The starting design was an 89-residue helical minibinder directed at an ArnR1-like winged helix-turn-helix domain-containing protein from Nitrososphaeria. It could not be placed on the target with any confidence. All structures described here were computed, and the effects on binding were inferred from those models rather than measured.

Target sequence: MKNYEFVRMWVLFHLGYLKSTEKVSESDEVKSFTLIDIWRLLKLSLVYDYPTILELWKLLEDLQHDGLIHIDEDAILSKSHLSITSKGLSFLMNVLKESKTNSDVNKIKERLYDLWAREARLKTPFAPFSLISKEAIKERLEKYLKEIEQGKK

Starting binder sequence: SRRERRLELIERALRILEAFLERFFDRNGDNDEEFEERAADRFTSSDEFQDIVRRFSKEAGVDSDDVRELLEDIVADAVDDVFRRRRRR

Here is the predicted structure of the unmutated complex.
Amino acid sequence: MKNYEFVRMWVLFHLGYLKSTEKVSESDEVKSFTLIDIWRLLKLSLVYDYPTILELWKLLEDLQHDGLIHIDEDAILSKSHLSITSKGLSFLMNVLKESKTNSDVNKIKERLYDLWAREARLKTPFAPFSLISKEAIKERLEKYLKEIEQGKK
Amino acid sequence: SRRERRLELIERALRILEAFLERFFDRNGDNDEEFEERAADRFTSSDEFQDIVRRFSKEAGVDSDDVRELLEDIVADAVDDVFRRRRRR
Repeated sequence: MKNYEFVRMWVLFHLGYLKSTEKVSESDEVKSFTLIDIWRLLKLSLVYDYPTILELWKLLEDLQHDGLIHIDEDAILSKSHLSITSKGLSFLMNVLKESKTNSDVNKIKERLYDLWAREARLKTPFAPFSLISKEAIKERLEKYLKEIEQGKK
Repeated sequence: SRRERRLELIERALRILEAFLERFFDRNGDNDEEFEERAADRFTSSDEFQDIVRRFSKEAGVDSDDVRELLEDIVADAVDDVFRRRRRR
């Protein structure tokens, strides 16, 4: 996979955002990404550079091995549910801090937010990011991560 | 492995669906919700879909009715997504 590190970061940011919306609403709906949902979003987002489902699965296994995500494996692998761990959230906080002084990290971060804004306009039923601005996505995720950092006791 | 083969079959189903929808839109051009349901029904009734169900059932060791239900759900979601994107314009 040519863009492994970018897709790895993309997954962590999206799962981090999903986590930031958890229990904010009083909805009974379970808000989670499955393998197939995240693959379909990647296909729409990257258009020509998206991974195969198998490549994505192997990337997700690497993320779980690193302790950054948890895969709730289903017998039909494509229905497996994905969630970010506390270590994964700490990783995202460190990326955001590094982006303030490292222009390469900042460029990756800004590309992710730009793609994300486009994804939000696609109005897809398998994505939790409908009809919100780039600034709203950024504010929610970064506020959430800051609150977690401040609440560590 | 058999787990990897299952993922490949799902991807194959979605790629075949995409090609089917392109031909279907080229011929019909209709945008209403009745058309959307017909597109999903036509694909899930096709010989290509039945062949995918059969192969998946064999490889996974899962009853074909259970496989069909799963793939029909995936197809319905994909078709809905395509129609939602087209309606944004």

## Design 1: R6Q, R15N and R88L

When introduced into the binder, R6Q, R15N and R88L were predicted to improve binding greatly. The binder now had a defined pose, in which Q6 on helix 1 hydrogen-bonded to the backbone of target A75 and L77, while L88 on helix 4 rested against target L122. N15 made no lasting contact. The new polar and hydrophobic contacts both plausibly helped, although their contributions could not be separated. This became the working design.

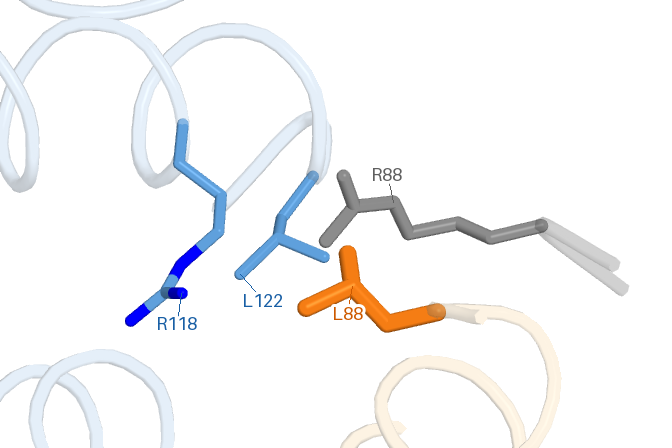
R88L near target R118 and L122, with the old binder laid onto the new pose; the old side chain is gray, the new one orange and the target's residues blue. Dashes in these pictures mark polar contacts in a single prediction; the text goes by what most predictions agree on, which may be fewer bonds.

## Design 2: E8I, E18T and D77Q

Introducing E8I, E18T and D77Q lowered the predicted affinity. I8 lay more firmly against target L54 than the glutamate had, but T18 gave up a salt bridge with target K43, and Q77 replaced one with target R40 by hydrogen bonds. The lost charge pairs may have outweighed the added packing. The mutations were discarded.

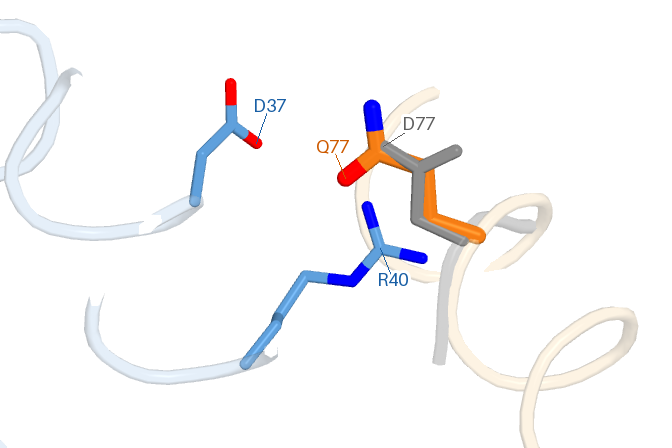
D77Q beside target D37 and R40.

## Design 3: E11I, D81E and L88R

With E11I, D81E and L88R, the modelled interaction was severely undermined, and no reliable pose remained. Binder E11 had lain against target W39, T52 and I53 and hydrogen-bonded to the I53 backbone. Binder D81 had paired with target R40 and touched L44, while binder L88 had met target L122. Any of these disturbances could have been responsible, and none of the mutations was kept.

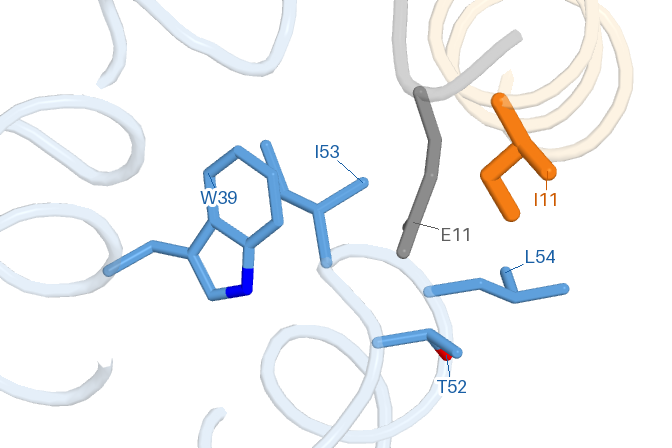
E11I among target W39, T52, I53 and L54.

## Design 4: L7V

Relative to the working design, L7V seemed to disfavor complex formation strongly, leaving the predicted pose uncertain. Binder L7 had nestled into a largely hydrophobic patch formed by target L35, I53, L54, W57, L77 and S78. Valine is shorter and branches next to the backbone, so it probably could not fill the same space. Leucine was retained.

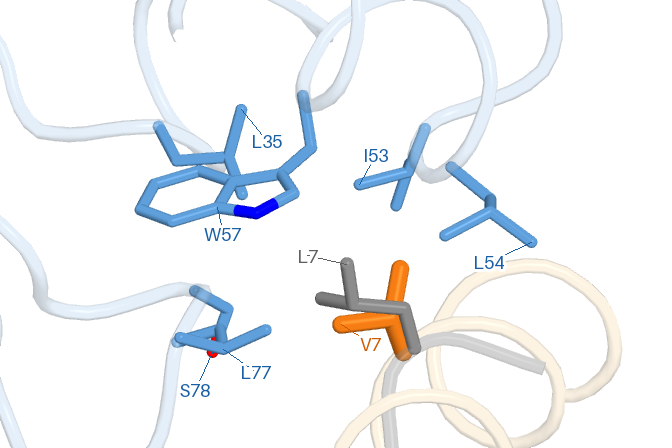
L7V amid target L35, I53, L54, W57, L77 and S78.

## Design 5: I10A

As a result of I10A, predicted affinity was lost. Binder I10 had only grazed target I36 and S78, and alanine kept just the slight touch on S78. Elsewhere, binder Q6 and L14 gained contacts, but L7 lost target L35 and L88 lost target L122. The isoleucine may therefore have helped seat the surrounding interface, and it was kept.

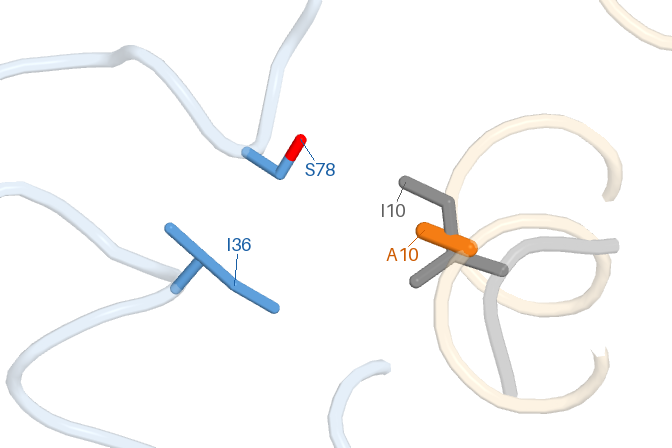
I10A near target I36 and S78.

## Design 6: R3I, D77E and R85K

Together, R3I, D77E and R85K were predicted to impair binding. Binder R3 had formed a salt bridge with target E73, whereas I3 offered only packing, against target W57, E73 and L77. E77 preserved the pairing with target R40, and K85 reached target V47, Y48 and Y50. The pose shifted, however, and binder E4, L7 and E11 each lost a contact. The gains on helix 4 apparently did not offset the losses on helix 1, and the design was set aside.

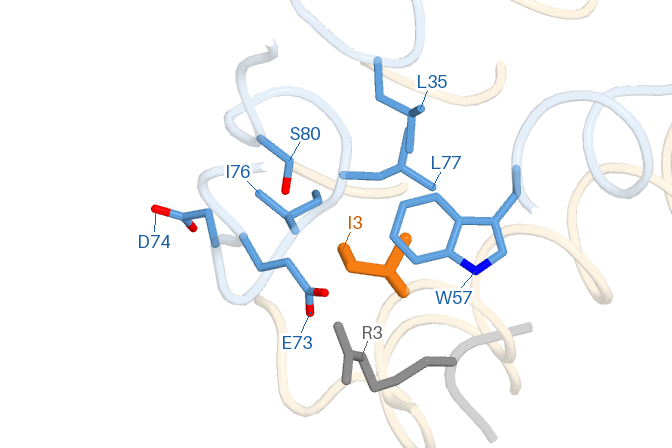
R3I near target W57, E73 and L77.

## Design 7: I74Y

Introducing I74Y left the predicted affinity about the same. The tyrosine maintained the isoleucine's contact with target I36 and extended to target R40. This helix 4 position appeared to have room for a ring without profiting from it, so I74 remained.

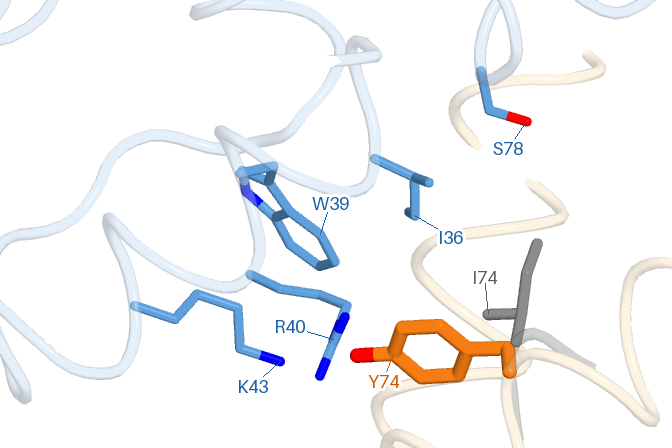
I74Y beside target I36 and R40.

## Design 8: E11N and L70F

With E11N and L70F, the modelled interaction was reinforced. On helix 4, F70 kept the leucine's contacts with target I76 and K79 and added S78, and binder Q6 settled against target I76 and L77. N11 merely brushed target T52, so the glutamate's contacts had proved dispensable in this setting. The salt bridge from binder E18 and the packing of L88 also lapsed. The broader aromatic surface offered a plausible explanation for the gain, though it was not tested alone. Both mutations entered the working design.

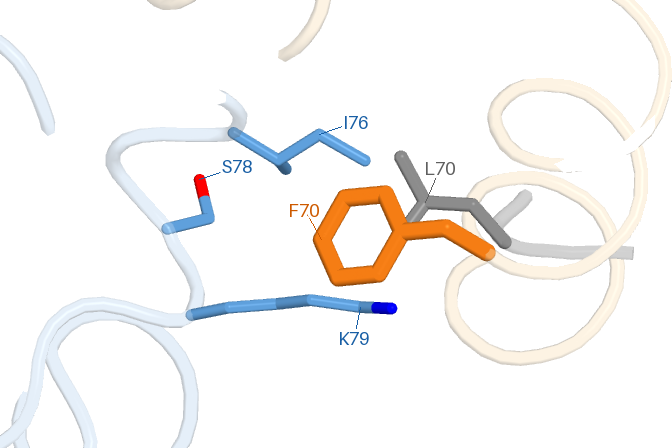
L70F against target I76, S78 and K79.

## Design 9: L7I and V62T

Compared with the working design, L7I and V62T seemed to disfavor complex formation sharply, and the models gave no dependable pose. Isoleucine matches leucine in size but branches like valine, which may have spoiled the fit at position 7. Threonine meanwhile put a hydroxyl where V62, in a binder loop, had contacted target A75 and I76. Either could have contributed, and neither was adopted.

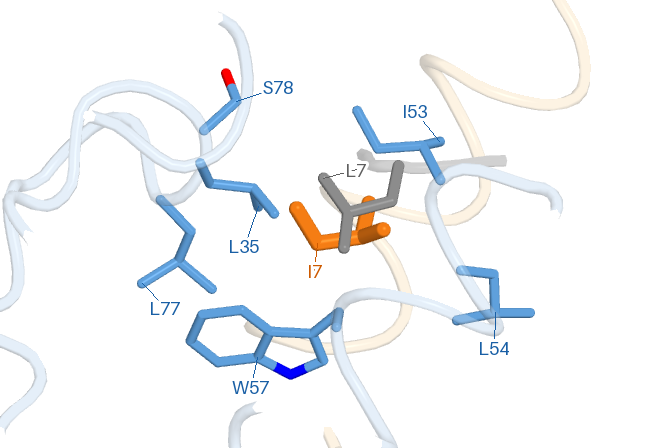
L7I among target L35, I53, L54, W57 and L77.

## Design 10: R3H, Q6L and D77Q

As a result of R3H, Q6L and D77Q, much of the predicted affinity was lost. H3 and Q77 made hydrogen bonds where there had been salt bridges with target E73 and R40, respectively. L6 still touched target L77 but could not reproduce the glutamine's hydrogen bonds to the target backbone. Weaker polar anchoring on both helices was the likely cause, and the mutations were dropped.

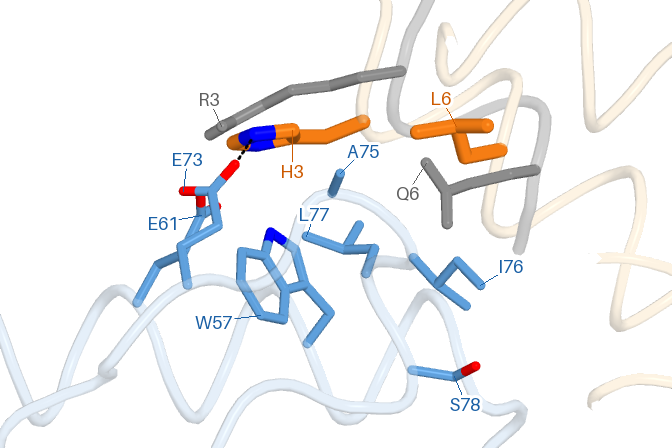
R3H and Q6L near target E73, A75, I76 and L77.

## Design 11: R3H, E4R and F56I

When introduced into the binder, R3H, E4R and F56I were predicted to impair binding severely. H3 lay against target W57 and L77 without engaging E73. R4 removed the like-charge pairing with target E61 but lost the contact with W57. On helix 3, I56 no longer held target I76 as the phenylalanine had. Any relief of repulsion was apparently outweighed, and the working design stood.

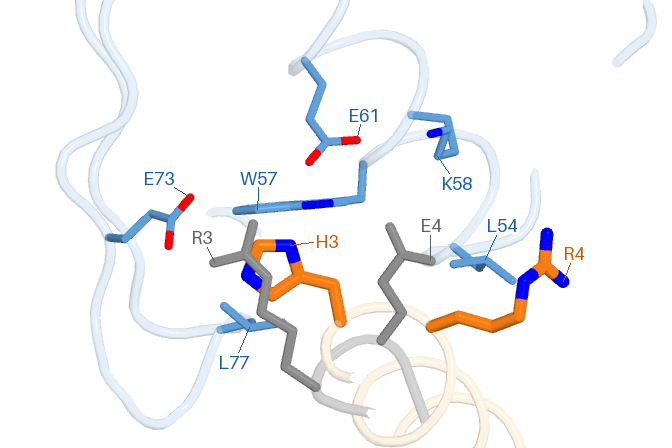
R3H and E4R near target L54, W57, E61, E73 and L77.

## Design 12: L7R

Introducing L7R greatly lowered the predicted affinity, and the binder could no longer be placed confidently. Arginine would bring a long, charged side chain into the hydrophobic patch that leucine had occupied. Taken with the valine and isoleucine variants, this suggested that the site required both nonpolar character and leucine's particular shape. L7 stayed.

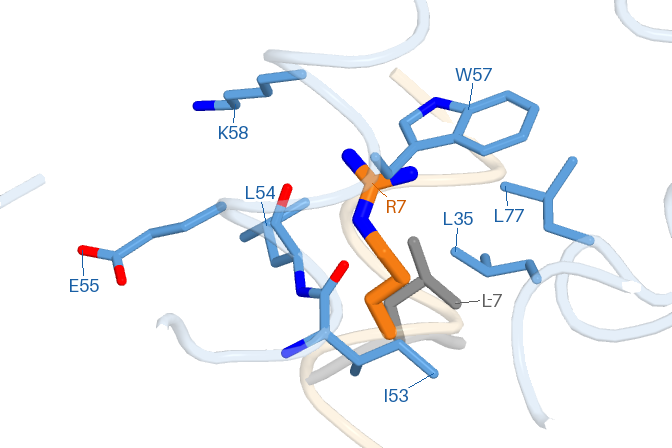
L7R, with the variant laid onto the earlier design's pose, among target L35, I53, L54, W57 and L77.

## Design 13: E4D, V62I and L88R

Owing to E4D, V62I and L88R, the modelled interaction was undermined. D4 gained a salt bridge with target K58 but left W57, and I62 kept the valine's contacts with target A75 and I76. R88 lost what had been only a faint touch on target L122, and binder Q6 slipped off target I76. These small changes singled out no cause, and the design was not carried forward.

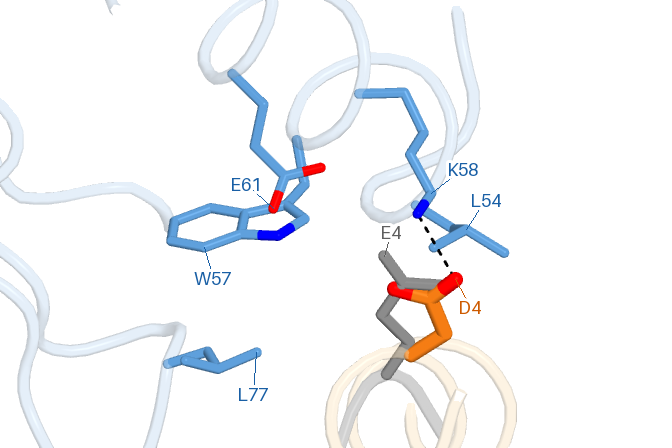
E4D near target L54, W57, K58 and E61.

## Design 14: Q6L

On its own, Q6L seemed to disfavor complex formation strongly, and no convincing pose was predicted. A leucine side chain cannot hydrogen-bond to the backbone of target A75 and L77 as the glutamine amide had. Those bonds probably fixed helix 1 in place, and this mutation may also explain much of the loss in design 10. Q6 was retained.

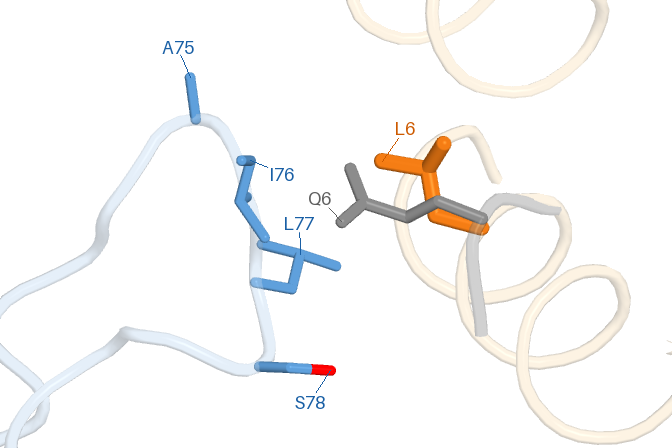
Q6L, with the variant laid onto the earlier design's pose, beside target A75, I76, L77 and S78.

## Design 15: F70Y

As a result of F70Y, predicted affinity was gained. The ring stayed against target I76 and K79, while the added hydroxyl allowed a hydrogen bond to target S78. Farther along helix 4, binder D81 met target L44 and binder R84 engaged target L122, although V62 lost target A75. Tyrosine seemed to suit a site that was partly hydrophobic and partly polar, and it joined the working design.

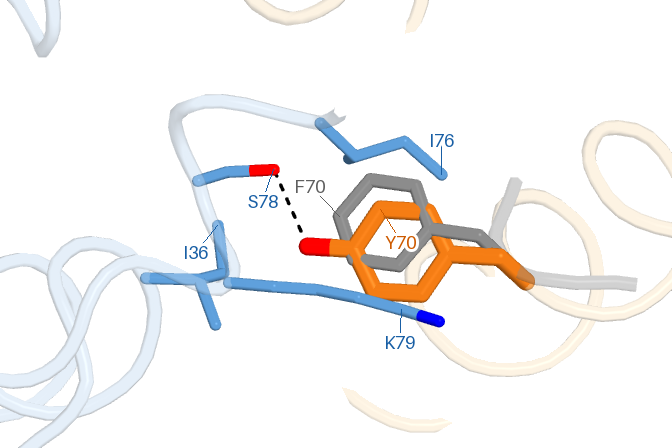
F70Y against target I76, S78 and K79.

## Design 16: I16R, Y70H and D80R

Together, I16R, Y70H and D80R were predicted to have little effect on binding. Binder positions 16 and 80 made no persistent target contact before or after. H70 preserved both the packing against target I76 and K79 and the hydrogen bond to S78, consistent with the site favoring a ring that bears a polar group. The working design was unchanged.

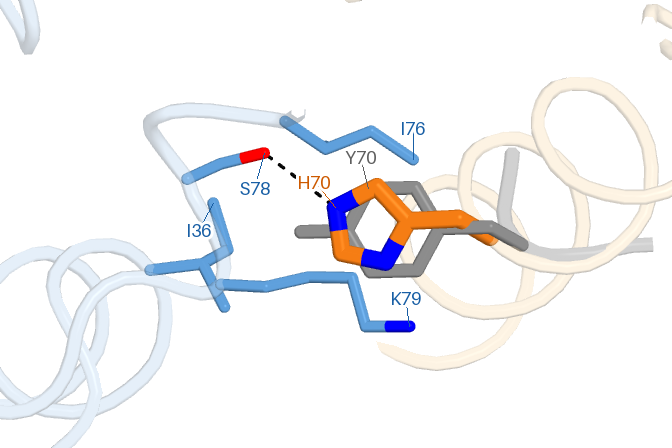
Y70H beside target I76, S78 and K79.

## Design 17: F56R and D77V

Introducing F56R and D77V lowered the predicted affinity substantially. R56 lost the phenylalanine's contact with target I76. V77 touched target I36 and R40 but could not form a salt bridge. Binder D80 paired with R40 instead, which evidently did not compensate, and binder L7 and E8 also lost contacts. Neither mutation was kept.

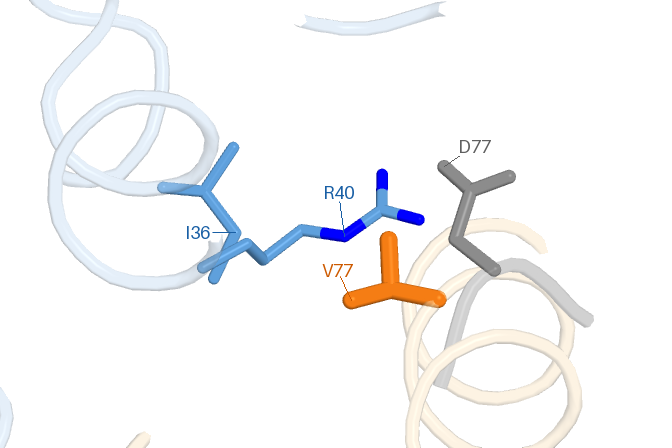
D77V near target I36 and R40.

## The final design and the target's preferences

The best design overall was design 15, which carried R6Q, E11N, R15N, L70Y and R88L. Its interface was modelled with confidence, and it was predicted to bind far better than the starting design.

Final binder sequence: SRRERQLELINRALNILEAFLERFFDRNGDNDEEFEERAADRFTSSDEFQDIVRRFSKEAGVDSDDVREYLEDIVADAVDDVFRRRRLR

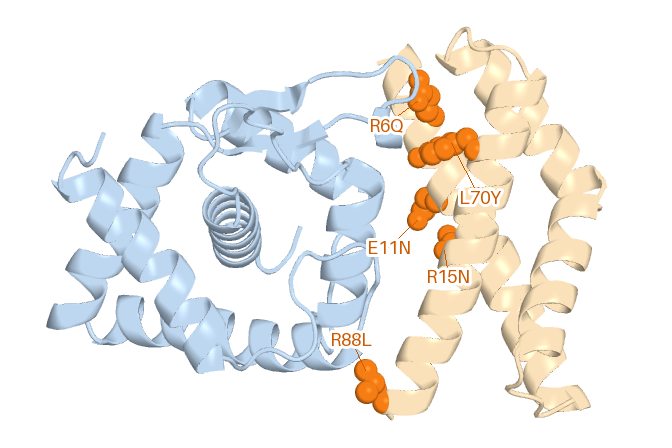
The whole final complex, with the target pale blue, the binder pale orange and the side chains that differ from the start shown as orange spheres.

The predictions most clearly favored two neighboring anchors on binder helix 1: leucine at position 7, filling the patch of target L35, I53, L54, W57 and L77, and glutamine at position 6, hydrogen-bonding to the backbone of target A75 and L77. Isoleucine was preferred to alanine at binder position 10. At position 70 they favored a ring able to hydrogen-bond to target S78, with tyrosine outperforming phenylalanine and histidine apparently tolerated. Position 74 accepted either isoleucine or tyrosine against target I36.

Evidence from combined mutations, and therefore less certain, favored arginine at binder position 3 opposite target E73, acidic residues at 77 and 81 opposite target R40, phenylalanine at 56 against target I76, and leucine at 88 near target L122. The changes to avoid, according to the models, were a β-branched or charged residue at position 7, a nonpolar replacement at position 6, and probably the loss of the salt bridges with target E73 and R40.